The target is a transcriptional regulator of the XRE family, and the sequence used here may represent just one domain of it.

Target sequence: MVKATSITNSIRGLRFEHGEMTQADLARQVGVTRQTIIAIEQGRYSPSLEVAFQIARVFNRPLDEVFQYPAGPTPPASPAPPTPGGRS

The site is a polar helical surface bordered by loops. The binder is an antibody Fv, whose heavy- and light-chain residues carry the prefixes H: and L:, while target residues have none. Numbering runs sequentially along each chain and follows no antibody scheme.

Starting design: VH: EVQLVQSGAEVKKPGASVKVSCKASGYTFTDYLMYWVRQAPGQGLEWIGEILIEIGATNFNEKFKSRATLTVDTSTSTAYLELSSLRSEDTAVYYCARGFDDEYWGQGTLVTVSS VL: DIQMTQSPSSLSASVGDRVTITCKASQNIEKELAWFQQKPGKAPKGLIRSGEIYNSGVPSRFSGSGSGTDFTLTISSLQPEDFATYYCQQQGSSRSTFGQGTKVEIK

Predicted starting complex, target first:
Amino acid sequence: MVKATSITNSIRGLRFEHGEMTQADLARQVGVTRQTIIAIEQGRYSPSLEVAFQIARVFNRPLDEVFQYPAGPTPPASPAPPTPGGRS
Amino acid sequence: EVQLVQSGAEVKKPGASVKVSCKASGYTFTDYLMYWVRQAPGQGLEWIGEILIEIGATNFNEKFKSRATLTVDTSTSTAYLELSSLRSEDTAVYYCARGFDDEYWGQGTLVTVSS
Amino acid sequence: DIQMTQSPSSLSASVGDRVTITCKASQNIEKELAWFQQKPGKAPKGLIRSGEIYNSGVPSRFSGSGSGTDFTLTISSLQPEDFATYYCQQQGSSRSTFGQGTKVEIK
Repeated sequence: MVKATSITNSIRGLRFEHGEMTQADLARQVGVTRQTIIAIEQGRYSPSLEVAFQIARVFNRPLDEVFQYPAGPTPPASPAPPTPGGRS
Repeated sequence: EVQLVQSGAEVKKPGASVKVSCKASGYTFTDYLMYWVRQAPGQGLEWIGEILIEIGATNFNEKFKSRATLTVDTSTSTAYLELSSLRSEDTAVYYCARGFDDEYWGQGTLVTVSS
Repeated sequence: DIQMTQSPSSLSASVGDRVTITCKASQNIEKELAWFQQKPGKAPKGLIRSGEIYNSGVPSRFSGSGSGTDFTLTISSLQPEDFATYYCQQQGSSRSTFGQGTKVEIK
């Protein structure tokens, strides 16, 4: 395993908003263990893409409202195309 | 009853590797995170790393990242810590521990590294 | 990595005393802190996890409090069997760390 994920999440707050859903409740709805939900919520591990969508579905929220990936270093400015979009 | 039973003491020379086992019983092995801690003589606890067994994901103390490997054998409910390129500073008691719920620890495995 | 600083590094107290051990995290770890007791020659024993969730069999004289960066383990009435070294551990990041330990000696 590599370094901790840079993905952050809003799961704790979303669980509170959804009837104070427990981590065990969320785990049951997603089909993973409670320990897995705890670890994801704590930011120790990234979920798989499928699990991430399943969590978002439980909260009825778009994925990017549940999980966030911070902006990386600003990529170099894109060079102008050899013939700018002005070719109409 | 939950039990974590570790392999016996090891004596190693510098540069060698050691593999410590931790056999779990009394619970569903794959439902729990397992972590490893060591304690050099007269010193405090040092977290080595952990494995989230359900998904096989690991995290390591940066100090050990290049030399430590965590694996499991789910058919035998056994976790393993392998530490390579041993130095005398690696002399310690090594513990496995089950995380998050009521915590259970193995009895410890003394690894002695000496010329 | 998140540094954990325990205070004091050691203390002496009498049976019946109230003992307070503190643990300070270098970054906000919310409530993700565990407390452990270790007696000489023995594996550590978990007392409290997530700052305030007590492990089974932990005597009621042990209590944990705090969130964010400042955490406290309190023993309300010290007993002879409480002579041990106590450690905090942060579990609020991918790379967990322990405090350096607090040795509790009974006068």

At the outset, H:E50, H:D101 and the pair L:E30 and L:E32 form salt bridges with R44, R34 and R12, respectively. CDR-H2 covers T33, T36 and Y45, while CDR-H3 lies against Q35, I38 and R44. All structures and binding effects here are computed, not measured, and may be mistaken. Each design is compared with the baseline, the best design up to that point.

Think of H:L52→I with L:Q91→R as a predicted downgrade to binding. In the baseline, H:L52 of CDR-H2 rests on Q35, T36 and Y45, and the backbone of L:Q91 in CDR-L3 hydrogen-bonds to R44. The variant cannot be placed reliably. Isoleucine's earlier branch may fit poorly, or the new arginine may repel R44.

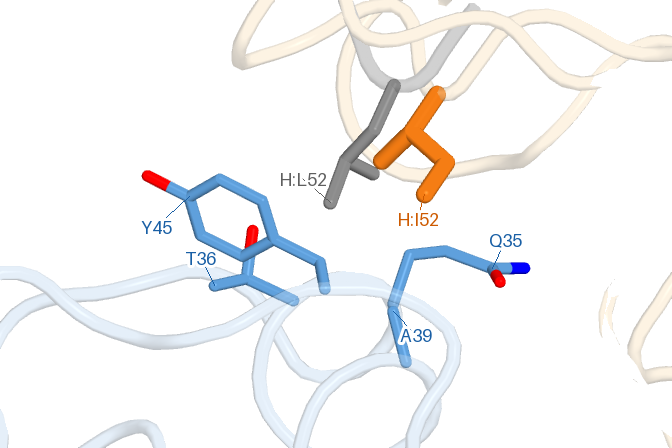
H:L52→I beside Q35, T36, A39 and Y45, with the old side chain gray, the new one orange and target residues blue. Each close-up shows one of several predicted models, with close polar atoms joined by dashes; the text goes by what most predictions agree on, which may be fewer bonds.

With the starting design as the baseline, H:L33→F with H:I55→F greatly raises predicted affinity. In CDR-H1, H:L33 only grazes the target, whereas H:F33 packs against Q35 and makes a backbone hydrogen bond to it. In CDR-H2, H:I55 has no stable contact, whereas H:F55 reaches T36 and Y45. The broad rings plausibly fill unused space, outweighing the loss of packing between H:L52 and Q35 and between L:E32 and Q42. Both edits enter the baseline.

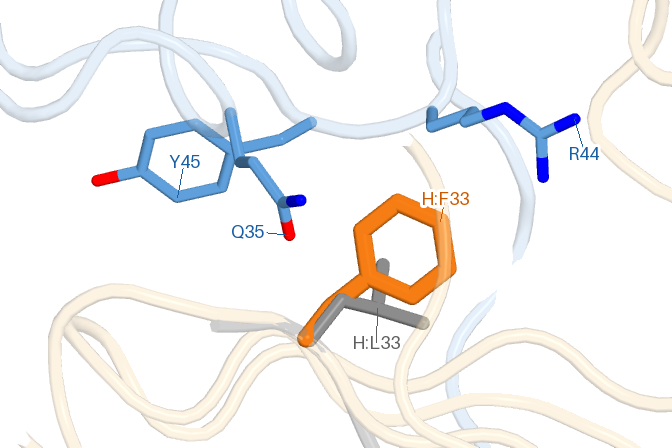
H:L33→F with Q35, R44 and Y45.

The H:E50→D, H:N59→L variant's predicted affinity falls sharply. Both CDR-H2 residues engage R44 in the baseline, H:E50 through packing and a salt bridge, and H:N59 through a hydrogen bond to its backbone. No dependable pose emerges for the variant. Aspartate shortens the acid's reach, and leucine's side chain cannot hydrogen-bond, so either could be responsible.

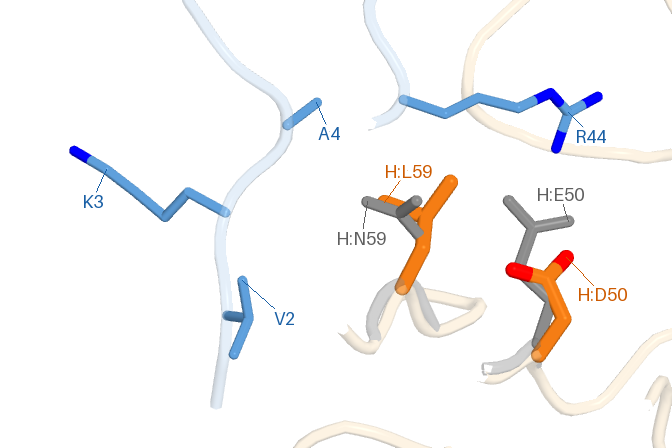
H:N59→L and H:E50→D, laid onto the baseline pose, with V2, K3, A4 and R44.

Provided H:L52→Y and L:R49→D are present, the binder's hold is expected to loosen greatly. H:L52 sits against T36 and Y45, where a tyrosine may be too large. The framework residue L:R49 makes no lasting target contact, so reversing its charge may act indirectly. The variant's position is too uncertain to test either idea.

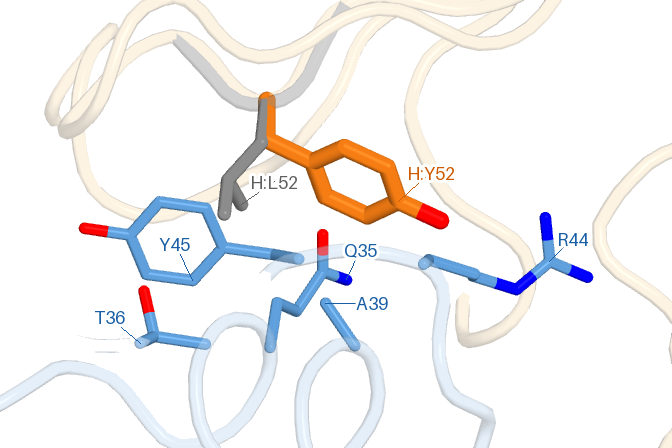
H:L52→Y, laid onto the baseline pose, with Q35, T36, A39, R44 and Y45.

H:E50→D with H:T58→I is predicted to be strongly unfavorable for binding. The aspartate keeps the salt bridge to R44 but not the packing, and CDR-H2 position 58 stays uninvolved. The pose shifts: L:G92 gains a backbone hydrogen bond to R12, but H:L52 leaves T36 and Y45, and H:E54 loses its bond to the T33 backbone. The shorter acid may preserve its charge pair at the expense of the loop's fit.

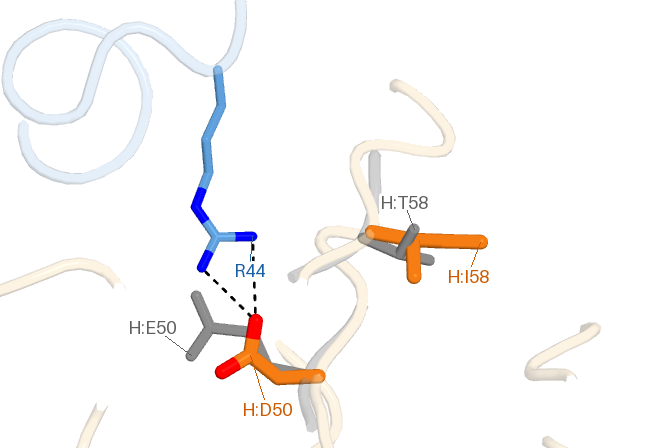
H:E50→D and H:T58→I near R44, with the baseline binder laid onto the new pose.

Think of H:D101→N with L:G92→P as a large predicted downgrade. The neutral amide cannot reproduce the salt bridge from H:D101 in CDR-H3 to R34. L:G92 has no consistent target contact, but proline could distort CDR-L3. Both explanations are tentative, since the model finds no convincing pose.

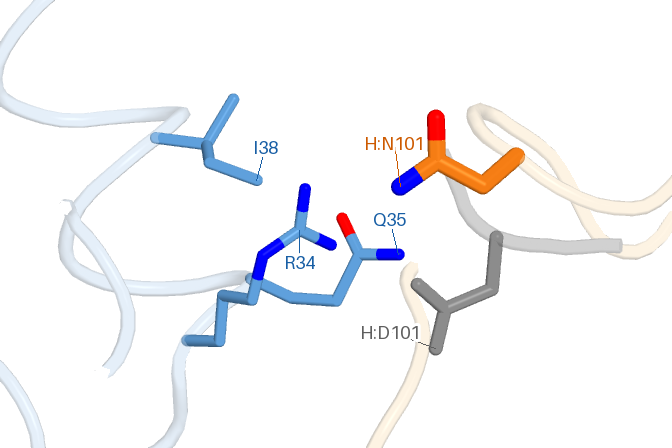
H:D101→N with R34, Q35 and I38.

Against the baseline, H:D31→L with H:F55→L greatly lowers predicted affinity. H:D31 in CDR-H1 only brushes T33 and Q35, while H:F55 lies on T36 and Y45. The variant's placement is unresolved, but leucine probably covers less of that patch than a ring does.

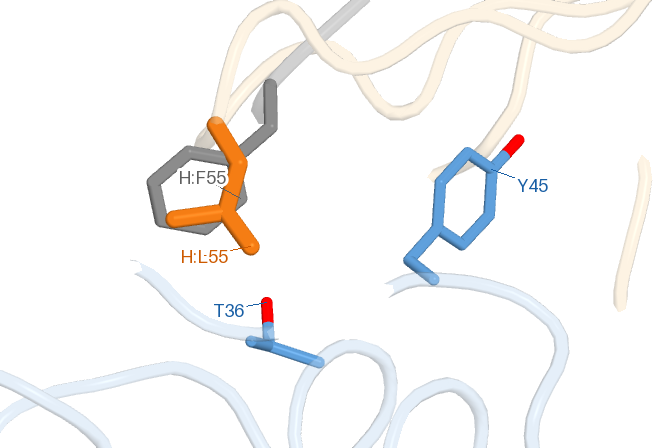
H:F55→L with T36 and Y45.

The H:F55→L, L:E30→Q variant's computed affinity drops steeply. H:L55 loses Y45 and scarcely reaches T36, and in CDR-L1 the salt bridge from L:E30 to R12 gives way to a glancing contact. L:E32 regains packing on Q42, but the backbone hydrogen bonds from H:F33 and H:G99 to Q35, and from L:S93 to R44, disappear. Losing both ring and charge seems to unsettle the wider interface.

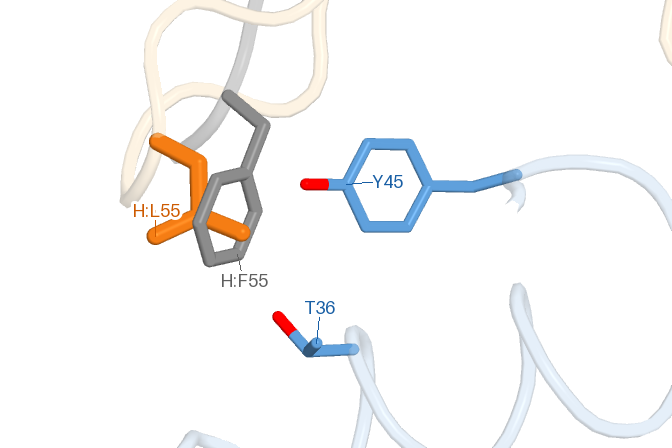
H:F55→L with T36 and Y45.

With H:T58→I and L:R49→E present, the modelled hold loosens greatly. Neither original residue, in CDR-H2 or the light framework, touches the target consistently, and the variant has no trustworthy pose. The contacts do not explain this result.

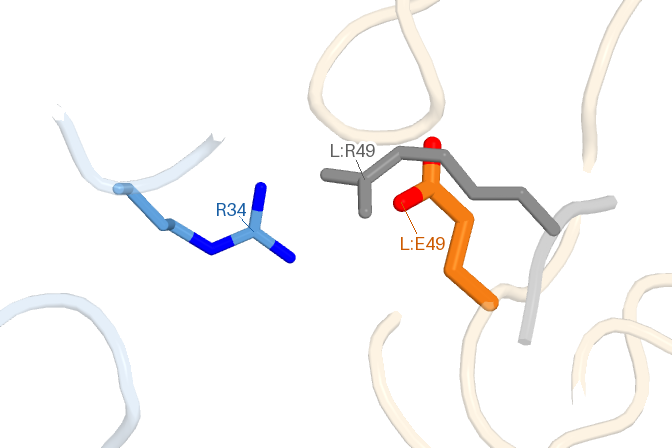
L:R49→E with R34.

H:F33→Y with L:G92→Q is strongly unfavorable for predicted binding. H:F33 packs and hydrogen-bonds at Q35, and an added hydroxyl may find no room or partner there. Alternatively, CDR-L3 may depend on the flexibility of glycine at position 92. The model cannot settle on a pose.

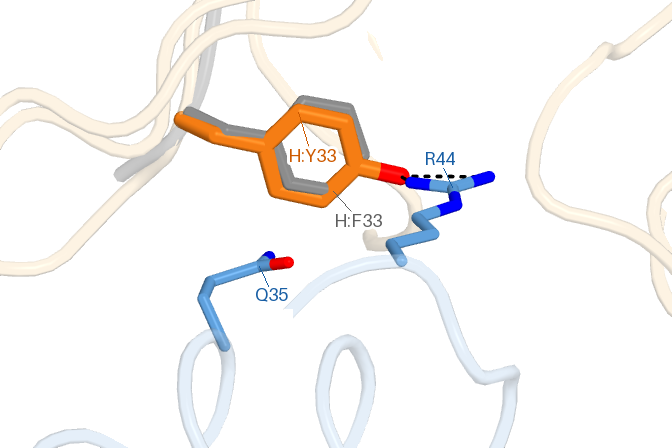
H:F33→Y with Q35 and R44.

Think of H:L52→Q with L:Q91→G as a major downgrade in predicted binding. Glutamine puts a polar group where leucine covers T36 and Y45. Glycine could still make the backbone bond from L:Q91 to R44, but might leave the loop too mobile. With no reliable pose, both remain inferences.

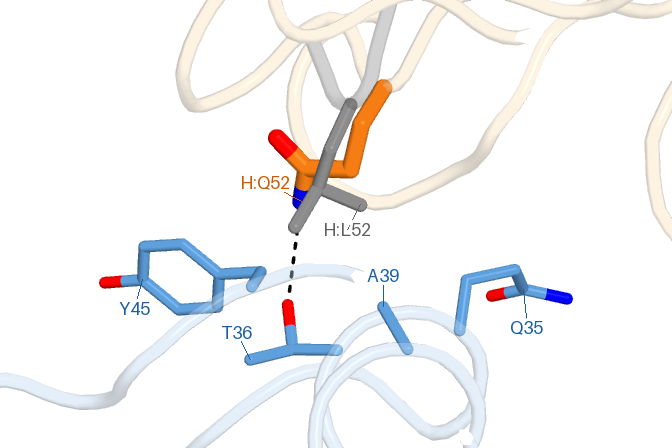
H:L52→Q with Q35, T36, A39 and Y45.

Relative to the baseline, H:L52→Y with L:S94→D sharply lowers expected affinity. Tyrosine may again crowd T36 and Y45. L:S94 in CDR-L3 packs against R44, and although an acid might seem a natural partner, charge is costly to bury without good geometry. The variant's pose is undetermined, so the effects cannot be separated.

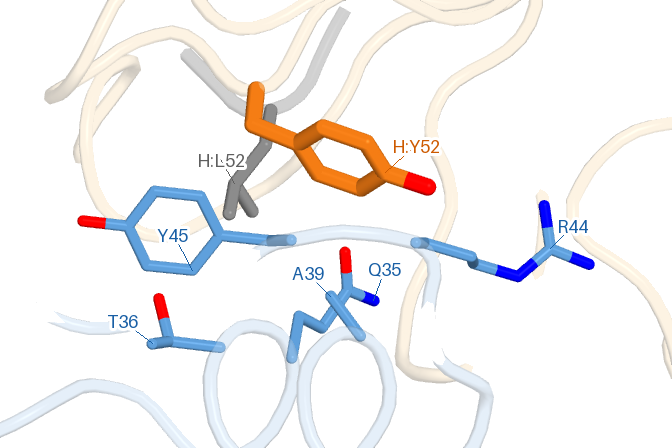
H:L52→Y, laid onto the baseline pose, with Q35, T36, A39, R44 and Y45.

The L:S93→T, L:S94→A variant's predicted affinity increases. In CDR-L3, L:T93 keeps the serine's backbone hydrogen bond to R44, while L:A94 packs against A4 as well as R44. A small nonpolar group appears to suit this spot, even though H:F100 loses its packing on I38. Both edits join the baseline.

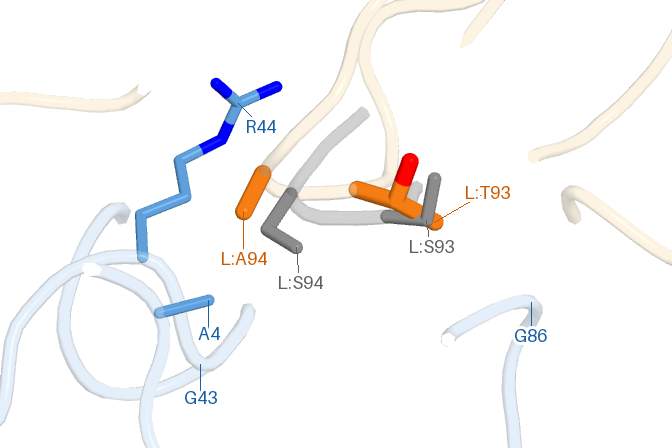
L:S94→A and L:S93→T with A4, G43, R44 and G86.

Provided L:E32→L and L:Q91→N are present, the binder's grip is expected to stay about the same. CDR-L1 position 32 merely skims Q42 with either side chain. L:N91 retains the backbone hydrogen bond to R44 and adds one from its side chain, but the pair brings no clear net gain and is not carried forward.

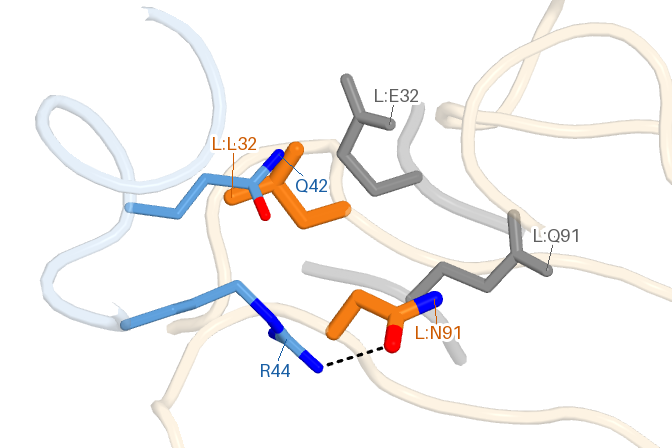
L:Q91→N and L:E32→L with Q42 and R44.

L:E32→Y with L:Y54→L is predicted to be unfavorable for binding. L:Y32 packs against Q42 where the glutamate hardly reaches it, and CDR-L2 position 54 has no stable target contact before or after. The contacts do not account for the decline, a reminder that added packing need not improve a design.

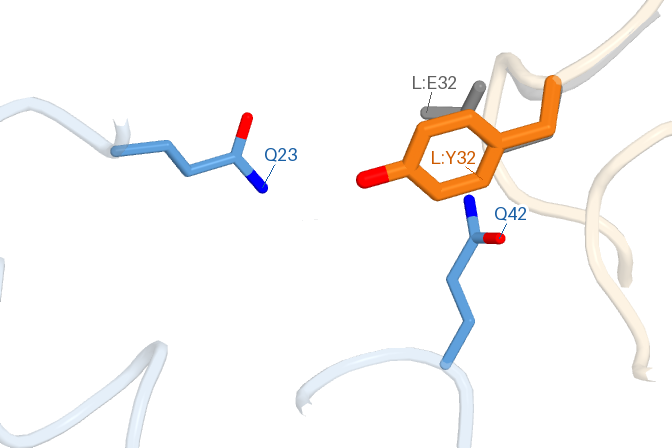
L:E32→Y near Q23 and Q42, with the baseline binder laid onto the new pose.

Think of H:T30→S with H:F100→L as a predicted upgrade to binding. CDR-H1 position 30 only grazes T33 in either form. In CDR-H3, H:F100 packs on Q35 and R44, whereas H:L100 packs on Q35 and I38. H:Y35 gains a hydrogen bond to R44, perhaps because the smaller leucine leaves room, while H:D31 loses packing on T33 and L:T93 loses its bond to R44. Both edits pass into the baseline.

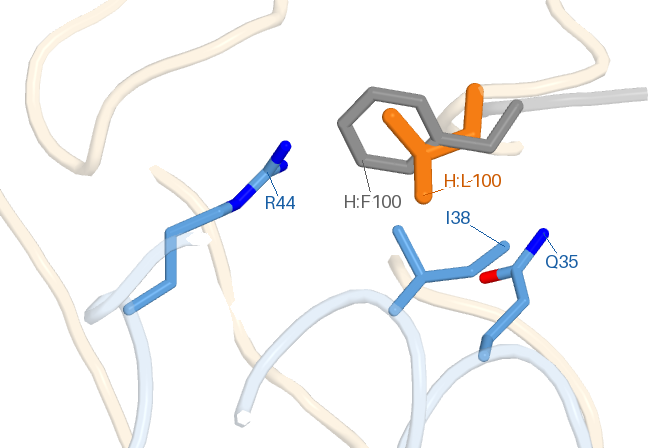
H:F100→L with Q35, I38 and R44.

Compared with this baseline, H:L100→F with L:T93→S lowers predicted affinity. The phenylalanine trades I38 for R44, and the H:Y35 hydrogen bond vanishes. L:S93 recovers a backbone bond to R44 in place of the threonine's packing on M1. This supports leucine at H:100, although the paired edit prevents assigning it sole credit.

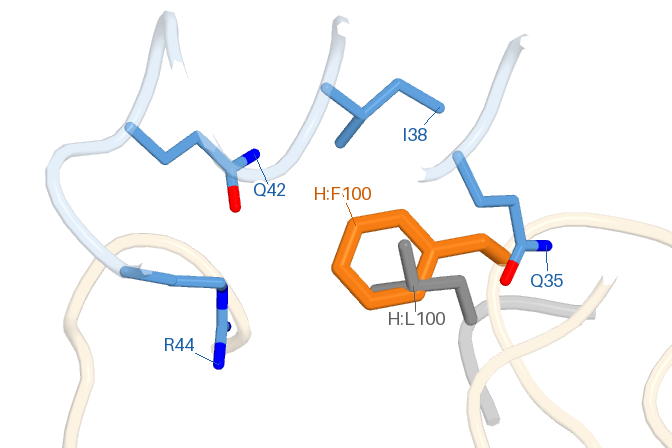
H:L100→F with Q35, I38, Q42 and R44.

The best design overall carries H:T30→S, H:L33→F, H:I55→F, H:F100→L, L:S93→T and L:S94→A. It is predicted to bind far better than the starting design, with a confidently modelled interface.

Final design: VH: EVQLVQSGAEVKKPGASVKVSCKASGYTFSDYFMYWVRQAPGQGLEWIGEILIEFGATNFNEKFKSRATLTVDTSTSTAYLELSSLRSEDTAVYYCARGLDDEYWGQGTLVTVSS VL: DIQMTQSPSSLSASVGDRVTITCKASQNIEKELAWFQQKPGKAPKGLIRSGEIYNSGVPSRFSGSGSGTDFTLTISSLQPEDFATYYCQQQGTARSTFGQGTKVEIK

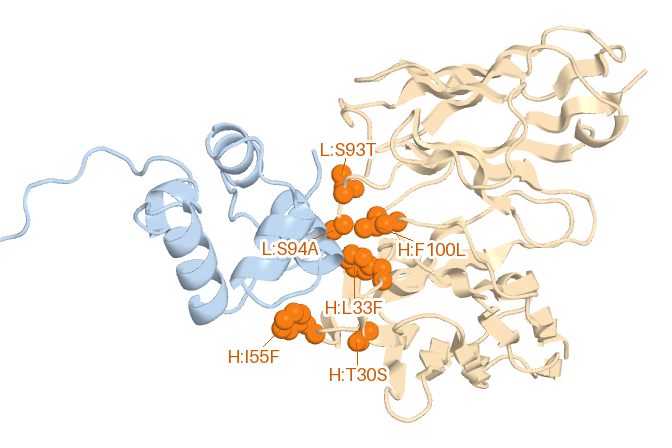
The whole final complex, with the target pale blue, the binder pale orange and side chains that differ from the start as orange spheres.

For this target, the predictions favor closely fitted nonpolar side chains surrounded by well-placed acids. Q35 is covered by the rings of H:Y32 and H:F33 and by H:L100, which also reaches I38, and it takes backbone hydrogen bonds from H:F33 and H:G99. The T36 and Y45 patch suits leucine at H:52 and phenylalanine at H:55, with H:E54 hydrogen-bonding to T33 and T36. R44 pairs with glutamate at H:50 and receives hydrogen bonds from H:Y35, H:N59 and L:Q91, while a small alanine at L:94 fits against it and A4. Acids at H:101 and L:30 meet R34 and R12.

The predictions argue against shortening H:E50, neutralizing H:D101 or L:E30, shrinking H:F55, adding a hydroxyl to H:F33, or replacing H:L52 with a β-branched, aromatic or polar residue. Designs that alter L:R49, H:T58 or L:G92 also fare poorly, despite little direct contact there. Because every edit comes with a partner, these preferences are firmest where different pairings agree, as at H:50, H:52 and H:55.